# A nanobody against a DUF3347 domain-containing protein

The target is a DUF3347 domain-containing protein from Flavobacteriaceae.

Target sequence: MKYKFFIPVFFVMLAFTACKNDTKNNTPETVEVDSADDITQNATKERSAKKEKVSFNDSKMEMVYRHYINLKDALVSTNTENASVAASELITAFNNAEAADTALKAAQNIVAANDIEEQRAAFVVVTTETENLLKDNVVSGTIYKQYCPMAFNNTGASWLSGSSDIMNPYFGDKMLRCGRIEAKIE

Starting nanobody: EVQLVESGGGLVQAGGSLRLSCAASGRTFGIVVMGWFRQAPGKERTFVARILWSDGATYYADSVKGRFTISRDNAKNTVYLQMNSLKPEDTAIYYCAARQLVSSGIIKDYWGQGTQVTVSS

Predicted structure:
């Protein structure tokens, strides 16, 4: 059996300062929890926080969105291989949508990266370029622009999500809930 | 169907220099990164350096930073590893590697046959 391997150097440990205790969550009022205390309402509120379907005026934008979200989710899960695969699919979607060279290069750099932290660094540019493509093309639903101030040594970074729930792609499980909704794209 | 051919290895005195080359041939469209790994006798293969095809960004293992430089020749699909201030612990087989995006969702990795670098004290 041919042994095909690329030995990635995985053990770059980044020291994390805390993102967890700065949380005055201006966590969105989009989850209504301020009235009745009925148990049934609590279950309904949890379900209403689920992602909503987002539609676009152009199928090319829908493909960009779909592959972007798959990439984000792979980074939330700290899954380097799934992030590379999703980025490769996003390159195709970016080409079809005639995205800028900056978008294509950033997605290519995610495919080329050896580890998750390099992928997360390039994802910042992918997010910016995806926002630029999608912002005037949403027909229904909401895309949430979310932000973590602690990413990249407290420089901060954003991402897009179809859910109001905070699932941080820059930290994954280390600080999964670090972030807030900063804007909505509708 | 990408072939990687290394050259430039050999025997050198400590403190000396060598320049390795790796030529990529075949269906090279879609290569996103090329780089170098090394394997010392009885050890695992370890990362040395890589260069991204999109923007030319370079990355190095800590053990070689400041001594080794990776570069590329866009016209020849060739990468180079300039190795300066060589130490006996740099003795290893040096392998060229490439990652190719073949099509949406399909990524392939390629390895050369390796070139021996021996640094005598």
């Amino acid at each position: 059996m041919k042994y095909k391997f690329f030995i990635p150097v995985f053990f770059v440990m980044l020291a994390f300062t805390a993102c967890k205790n700065d949380t005055k969550n201006n966590t969105p009022e989009t989850v209504e929890v301020d009235s009745a205390d009925d148990i049934t309402q609590n279950a309904t509120k949890e379900r209403s926080a689920k992602k909503e379907k987002v539609s676009f005026n152009d199928s090319k934008m829908e493909m960009v969105y779909r592959h972007y979200i798959n990439l984000k989710d792979a980074l939330v899960s700290t899954n380097t291989e799934n992030a590379s695969v999703a980025a490769s699919e996003l390159i195709t979607a970016f080409n079809n949508a005639e995205a800028a060279d900056t978008a294509l290069k950033a997605a290519q750099n995610i495919v080329a990266a050896n580890d998750i932290e390099e992928q997360r660094a390039a994802f910042v540019v992918v997010t910016t370029e995806t926002e630029n493509l999608l912002k005037d093309n949403v027909v229904s639903g909401t895309i949430y622009k979310q932000y973590c101030p602690m990413a990249f040594n407290n420089t901060g970074a954003s991402w897009l999500s179809g859910s109001s729930d905070i699932m941080n792609p820059y930290f994954g499980d280390k600080m999964l809930r670090c972030g807030r909704i900063e804007a909505k794209i509708e | 169907e990408v072939q990687l051919v290394e050259s430039g290895g050999g025997l050198v005195q400590a403190g000396g220099s060598l320049r390795l080359s790796c030529a990529a041939s075949g269906r090279t469209f879609g290569i996103v990164v090329m780089g170098w790994f090394r394997q010392a006798p009885g050890k695992e293969r370890t990362f040395v350096a890589r260069i991204l095809w999109s923007d030319g960004a370079t990355y190095y293992a800590d053990s070689v930073k400041g001594r080794f430089t990776i570069s590329r020749d866009n016209a020849k699909n060739t990468v180079y590893l300039q190795m300066n201030s060589l130490k006996p612990e740099d003795t290893a087989i040096y392998y060229c590697a490439a990652r190719q995006l073949v099509s949406s969702g399909i990524i392939k990795d390629y390895w050369g046959q390796g070139t021996q670098v021996t640094v005598s004290s």

Residues are numbered sequentially along each chain, not by an antibody scheme. The starting design lies against a largely helical surface. In CDR1, Val32 and Val33 rest on the target's Ala112. In CDR2, Arg50 forms a salt bridge with the target's Glu118, and Ser54 hydrogen-bonds to its Asn109. CDR3 covers the target's Ser84, Ser88 and Val111.

All structures here are computer models, and every effect on binding is predicted from them rather than measured. Each trial alters the best design so far, called the template. Changed residues always belong to the binder, and the residues they touch to the target.

## Trial 1

The changes are Trp53→Leu, Ser104→Pro and Gly105→Ser. Trp53 has no steady contact, Ser104 grazes Ser88, Glu89 and Thr92, and Gly105 makes a backbone hydrogen bond to Ser88. The predicted effect on binding, judged against the template, is a reduction.

Pro104 and Ser105 both hydrogen-bond to Glu89, but the binder shifts, separating Val32 from Ala112 and Ser54 from Asn109. These losses may outweigh the gains.

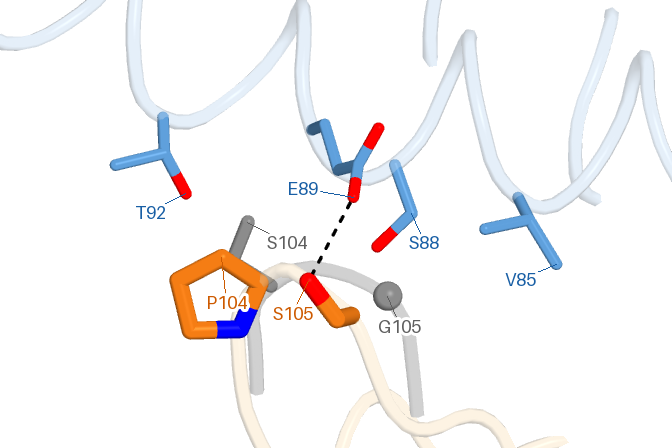
Ser104→Pro and Gly105→Ser near the target's Ser88, Glu89 and Thr92, with old side chains gray, new ones orange and target residues blue. In every panel, a dashed line is a polar contact in that particular model; the discussion ignores those that don't recur across predictions.

## Trial 2

Asp109→Phe replaces a CDR3 residue that only brushes the target's Lys4. Should this change be made, recognition of the target is expected to deteriorate sharply.

No reliable binding arrangement emerges. So marginal a contact does not explain this; the aspartate may instead support the loop's shape.

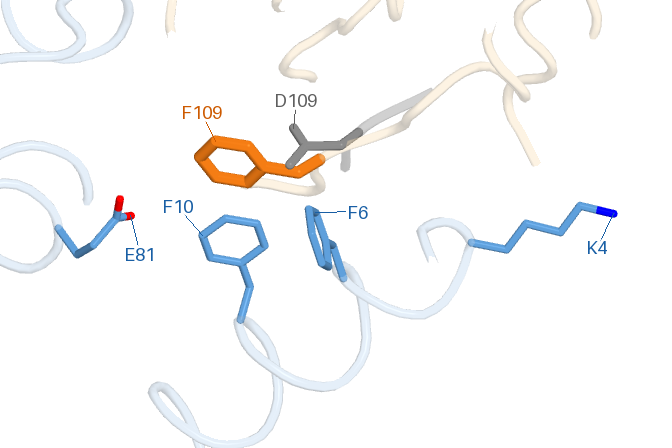
Asp109→Phe with the target's Lys4, Phe6, Phe10 and Glu81.

## Trial 3

This trial combines Phe29→Ser, Val32→Leu and Trp53→Leu. Of the old residues, only Val32 has a steady partner, Ala112. According to the prediction, the changes make the binder better at holding the target, and all three enter the template.

Leu32 reaches Val111, while positions 29 and 53 still lack partners. As the binder resettles, Ser54 trades Asn109 for Gln108 and Leu101 meets Ile91. Leucine's longer reach may help, although this trial cannot separate the changes.

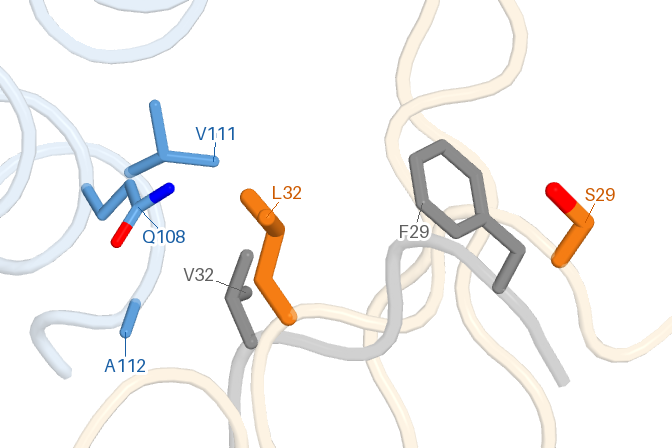
Val32→Leu and Phe29→Ser with the target's Gln108, Val111 and Ala112.

## Trial 4

The changes are Asp55→Leu, Arg99→Lys and Gly105→Glu. Asp55 lies against Lys105, Arg99 rests on Val111 and hydrogen-bonds to its backbone, and Gly105 bonds to Ser88. Together they greatly weaken predicted binding.

The model finds no dependable placement. Lysine may not reproduce arginine's hydrogen bonding, Leu55 offers the target's Lys105 no opposite charge, and Glu105 could repel its Glu89.

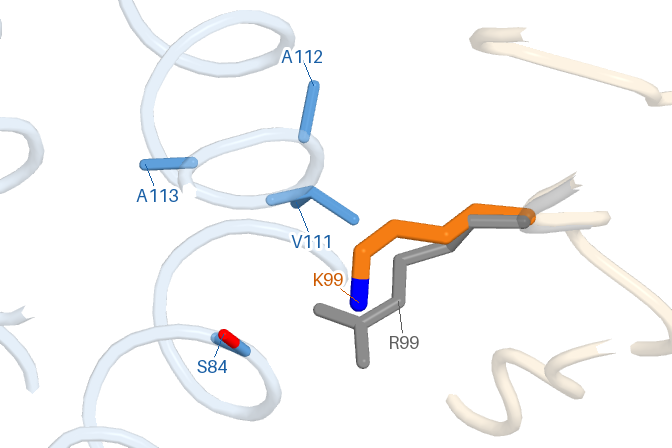
Arg99→Lys, overlaid on the template's pose, with the target's Ser84, Val111, Ala112 and Ala113.

## Trial 5

Asp55→Arg and Arg99→Val again replace the partners of the target's Lys105 and Val111. Once they are introduced, the nanobody is predicted to become a much weaker binder.

Its position is again uncertain. Arg55 would put like charges together, and Val99 has no side-chain hydrogen-bond donor; either could be responsible.

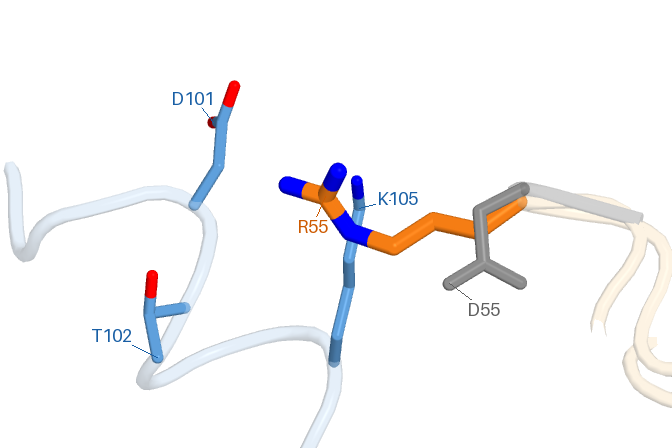
Asp55→Arg, overlaid on the template's pose, with the target's Asp101, Thr102 and Lys105.

## Trial 6

Leu101→Ile alters a residue lying on Ser88 and Ile91, and Gly105→Ser one whose backbone bonds to Ser88. The variant's computed binding is stronger than the template's, and both changes are carried forward.

Ile101 settles on Val111 and Ser105 on Glu89. With the shift, Ser104 gains backbone hydrogen bonds to Ser88 and Glu89, suggesting a better seating of CDR3. Ser105 also appeared in the weaker variant of trial 1, so its surroundings seem to matter.

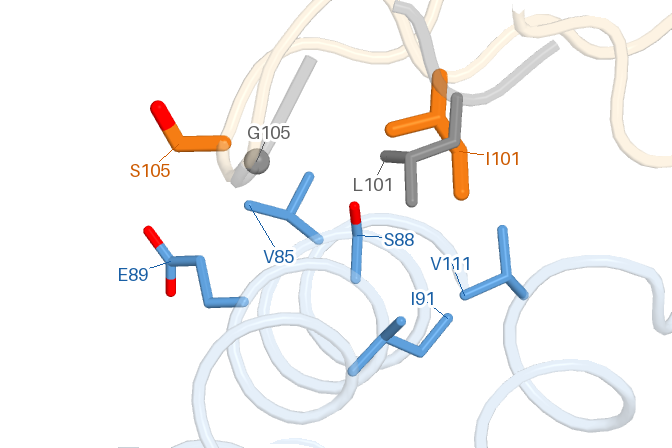
Leu101→Ile and Gly105→Ser with the target's Val85, Ser88, Glu89, Ile91 and Val111.

## Trial 7

Arg50→His replaces the residue that covers Ala112 and pairs with Glu118. The modelled effect is a reduction in binding.

His50 touches Ala113 and Asn114 and hydrogen-bonds to Glu118, but the salt bridge is gone. The binder moves, also breaking the bridge from Asp55 to the target's Lys105. A shorter, mostly neutral side chain apparently cannot stand in for arginine.

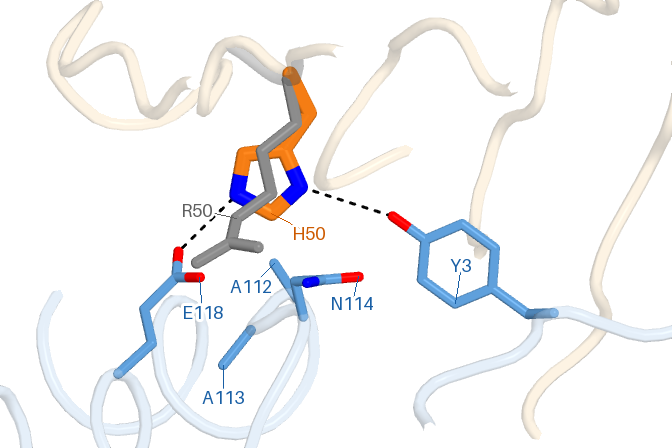
Arg50→His, with the old binder overlaid on the new pose, near the target's Ala112, Ala113, Asn114 and Glu118.

## Trial 8

The changes are Leu52→Met, Ser104→Thr and Ser105→Ile. Leu52 skims Gln108, Asn109 and Ala112, Ser104 hydrogen-bonds to Ser88, Glu89 and Thr92, and Ser105 leans on Glu89. Should they be made, predicted recognition continues essentially unaltered, so the template stays.

Met52 presses on Gln108 and Ala112, and Ile105 reaches Val85. Thr104 keeps the bonds to Ser88 and Thr92 but loses that to Glu89, perhaps offsetting the extra packing.

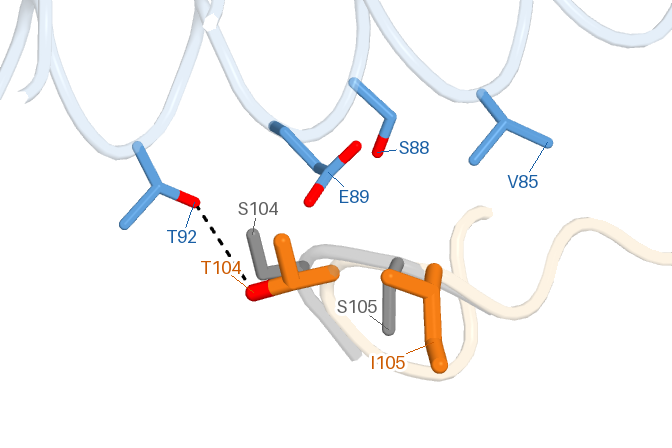
Ser104→Thr and Ser105→Ile with the target's Val85, Ser88, Glu89 and Thr92.

## Trial 9

Leu32→Val restores the starting residue at a position now touching Gln108 and Val111. According to the prediction, this makes the binder worse at holding the target.

Val32 falls back onto Ala112, Ser54 bonds to Asn109 again, and Asp55 loses its salt bridge. This isolated change supports the idea that leucine's length sets a more favorable orientation.

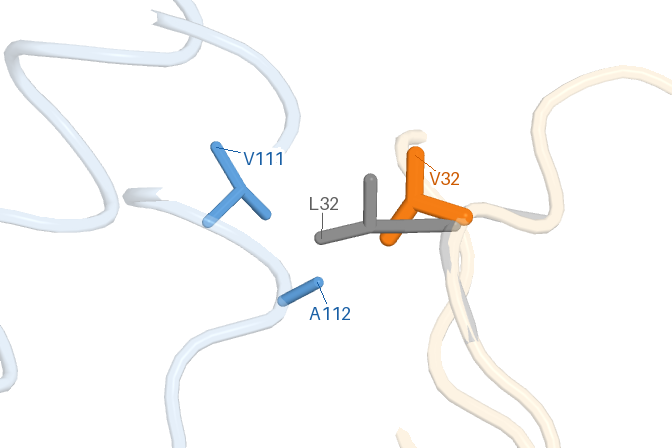
Leu32→Val, with the old binder overlaid on the new pose, near the target's Val111 and Ala112.

## Trial 10

Arg50→Trp and Leu52→Trp replace the partner of Ala112 and Glu118 and a light contact near Gln108. The pair severely weakens computed binding.

No convincing complex forms in the model. The charge facing Glu118 is removed, and two bulky indoles probably crowd this surface.

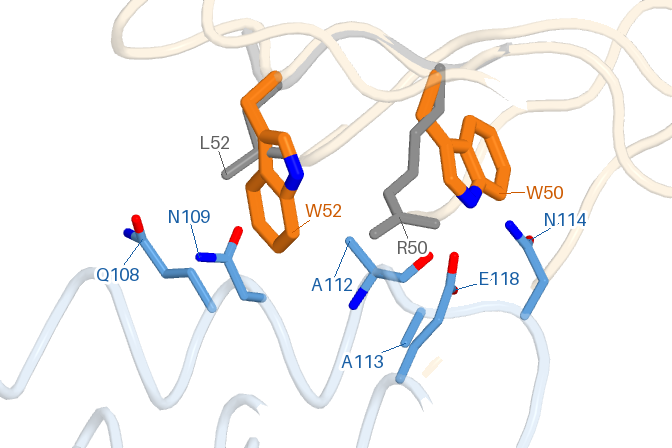
Arg50→Trp and Leu52→Trp, overlaid on the template's pose, with the target's Gln108, Asn109, Ala112 and Glu118.

## Trial 11

Leu32→Asn, Arg50→Lys and Arg99→Tyr alter the contacts with Gln108 and Val111, with Ala112 and Glu118, and with the Val111 backbone, respectively. Once they are introduced, the design is expected to be a far weaker binder.

The model cannot place it with confidence. Lys50 keeps the charge, but both guanidinium groups and a hydrophobic contact disappear together, so the cause cannot be narrowed down.

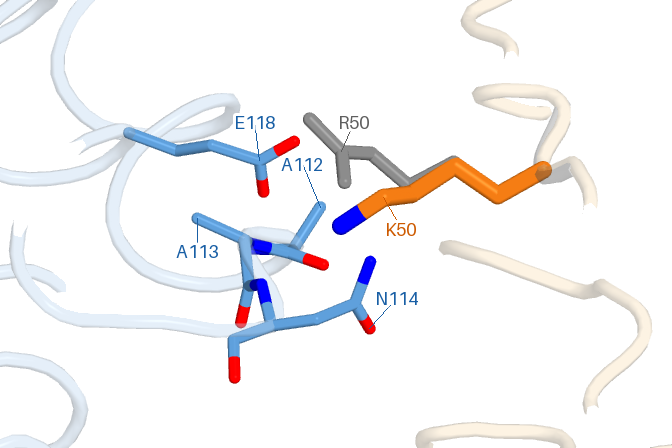
Arg50→Lys, overlaid on the template's pose, with the target's Ala112, Ala113, Asn114 and Glu118.

## Trial 12

Ser104→Ala removes the hydroxyl from a residue bonded to Ser88, Glu89 and Thr92. This variant's predicted binding is weaker than the template's.

The backbone hydrogen bonds survive, but the bond to Thr92 is lost. The hydroxyl therefore appears to contribute, consistent with the tolerance of threonine in trial 8.

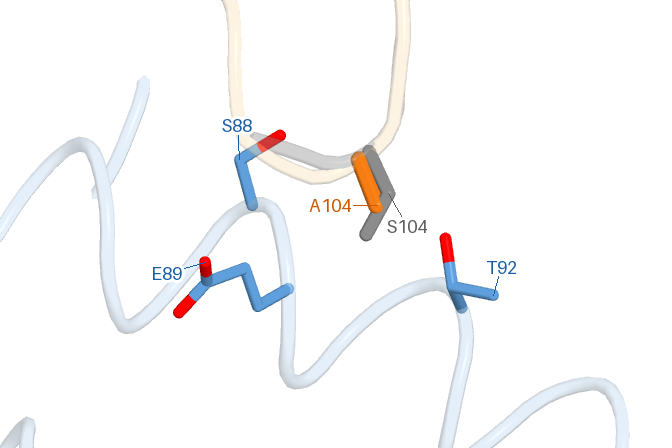
Ser104→Ala with the target's Ser88, Glu89 and Thr92.

## Trial 13

Leu32→Met changes the residue on Gln108 and Val111, and Leu52→Ile the one skimming Gln108, Asn109 and Ala112. Their computed effect on binding is a large reduction.

Met32 keeps its partners and adds Ala112, Ile52 remains peripheral, and Ser105 gains a hydrogen bond to Glu89. Ile101 loses Val111, but the contacts hardly account for so large a drop.

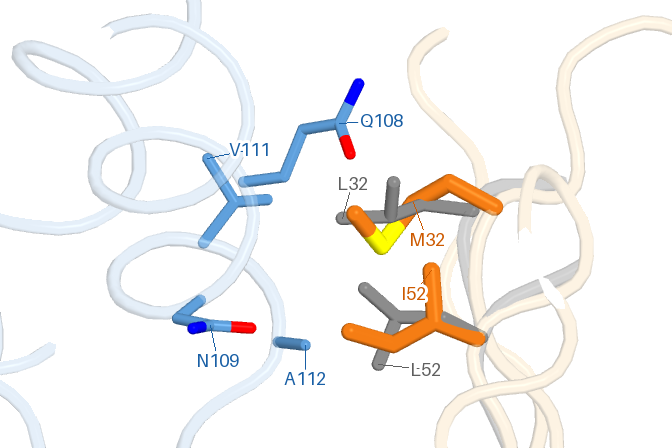
Leu32→Met and Leu52→Ile, with the old binder overlaid on the new pose, near the target's Gln108, Asn109, Val111 and Ala112.

## Trial 14

The changes are Asp55→Pro, Ile101→Val and Ser104→Lys. The old residues engage, in turn, Lys105, Val111 and the trio of Ser88, Glu89 and Thr92. Should all be made, modelled recognition deteriorates steeply.

No trustworthy arrangement results. The likely costs are a lost salt bridge, a shorter reach toward Val111 and a long side chain where a small hydroxyl fitted.

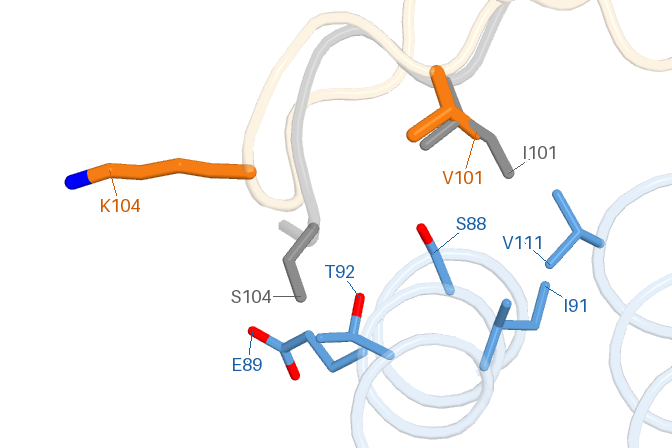
Ser104→Lys and Ile101→Val, overlaid on the template's pose, with the target's Ser88, Glu89, Thr92 and Val111.

## Trial 15

Ile101→Arg, Ser105→Thr and Ile107→Val alter residues resting, respectively, on Val111, on Glu89, and on Ser84, Val85 and Ser88. According to the prediction, they make the binder much worse at holding the target.

The binder shifts, and Arg101 hydrogen-bonds to Ser88 and Thr92. Thr105 stays on Glu89, while Val107 gives up its former partners for Val111. The new polar bonds seem a poor exchange for the isoleucines' packing.

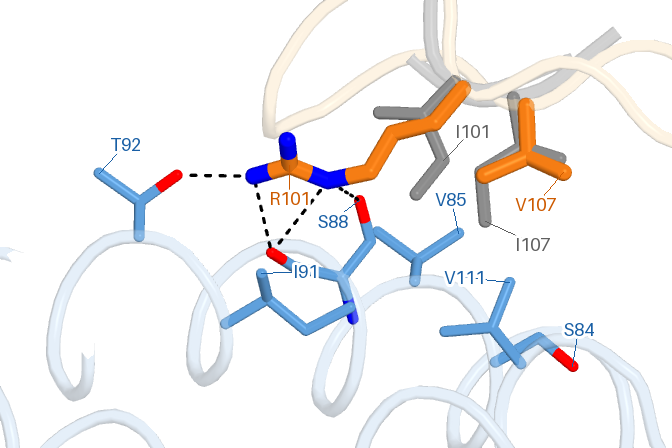
Ile101→Arg and Ile107→Val with the target's Ser84, Val85, Ser88, Thr92 and Val111.

## Trial 16

Ala57→Asp places a carboxylate at a CDR2 position with no steady contact. The change strengthens predicted binding and joins the template.

Asp57 forms a salt bridge with the target's Lys105, which Leu52 now also touches. With Asp55 still engaged, the gain probably comes from giving this lysine a second acidic partner.

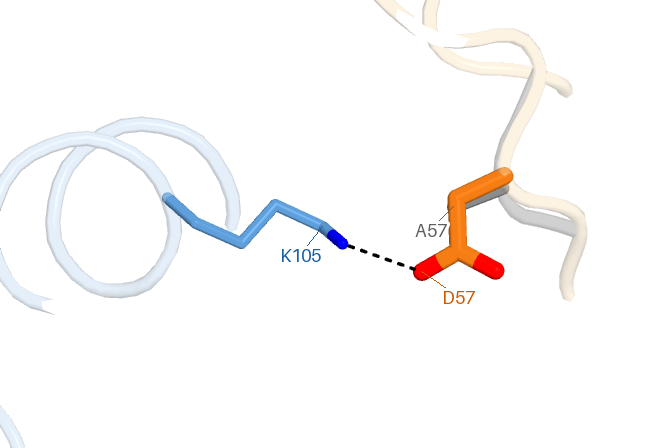
Ala57→Asp with the target's Lys105.

## The resulting design

The best design is that of trial 16, carrying Phe29→Ser, Val32→Leu, Trp53→Leu, Ala57→Asp, Leu101→Ile and Gly105→Ser. Its interface is confidently modelled, and its predicted binding far exceeds that of the starting design.

Final sequence: EVQLVESGGGLVQAGGSLRLSCAASGRTSGILVMGWFRQAPGKERTFVARILLSDGDTYYADSVKGRFTISRDNAKNTVYLQMNSLKPEDTAIYYCAARQIVSSSIIKDYWGQGTQVTVSS

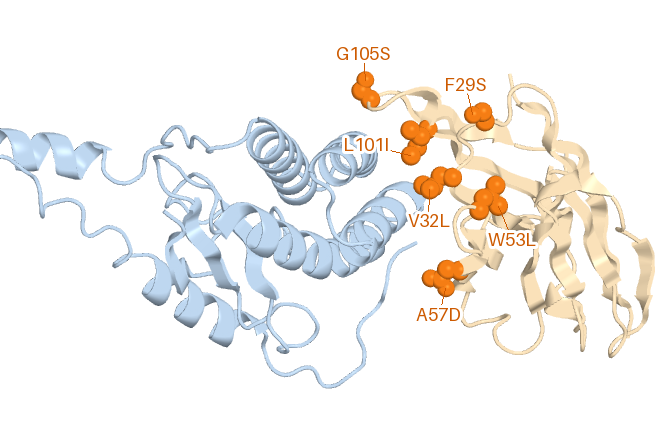
The final complex, with the target pale blue, the binder pale orange and side chains that differ from the start as orange spheres.

## What the target asks of a binder

The predictions favor complementary charges around a hydrophobic center. The binder's Asp55 and Asp57 meet the target's Lys105, and its Arg50 meets Glu118. Between them, the target's Val111 takes Leu32, Ile101 and Arg99, which also bonds to its backbone. Along the neighboring helix, a small hydroxyl residue at binder position 104 suits Thr92, and Ile107 covers Ser84, Val85 and Ser88. Single changes support the choices at positions 32, 50, 57 and 104; the others rest on contacts and combined changes.

The predictions disfavor shortening Leu32, stripping the hydroxyl from position 104 and replacing Arg50 or the binder's Asp109. Less specifically, they warn against losing Asp55 or Arg99, crowding CDR2 with tryptophans and trading hydrophobic packing for extra hydrogen bonds.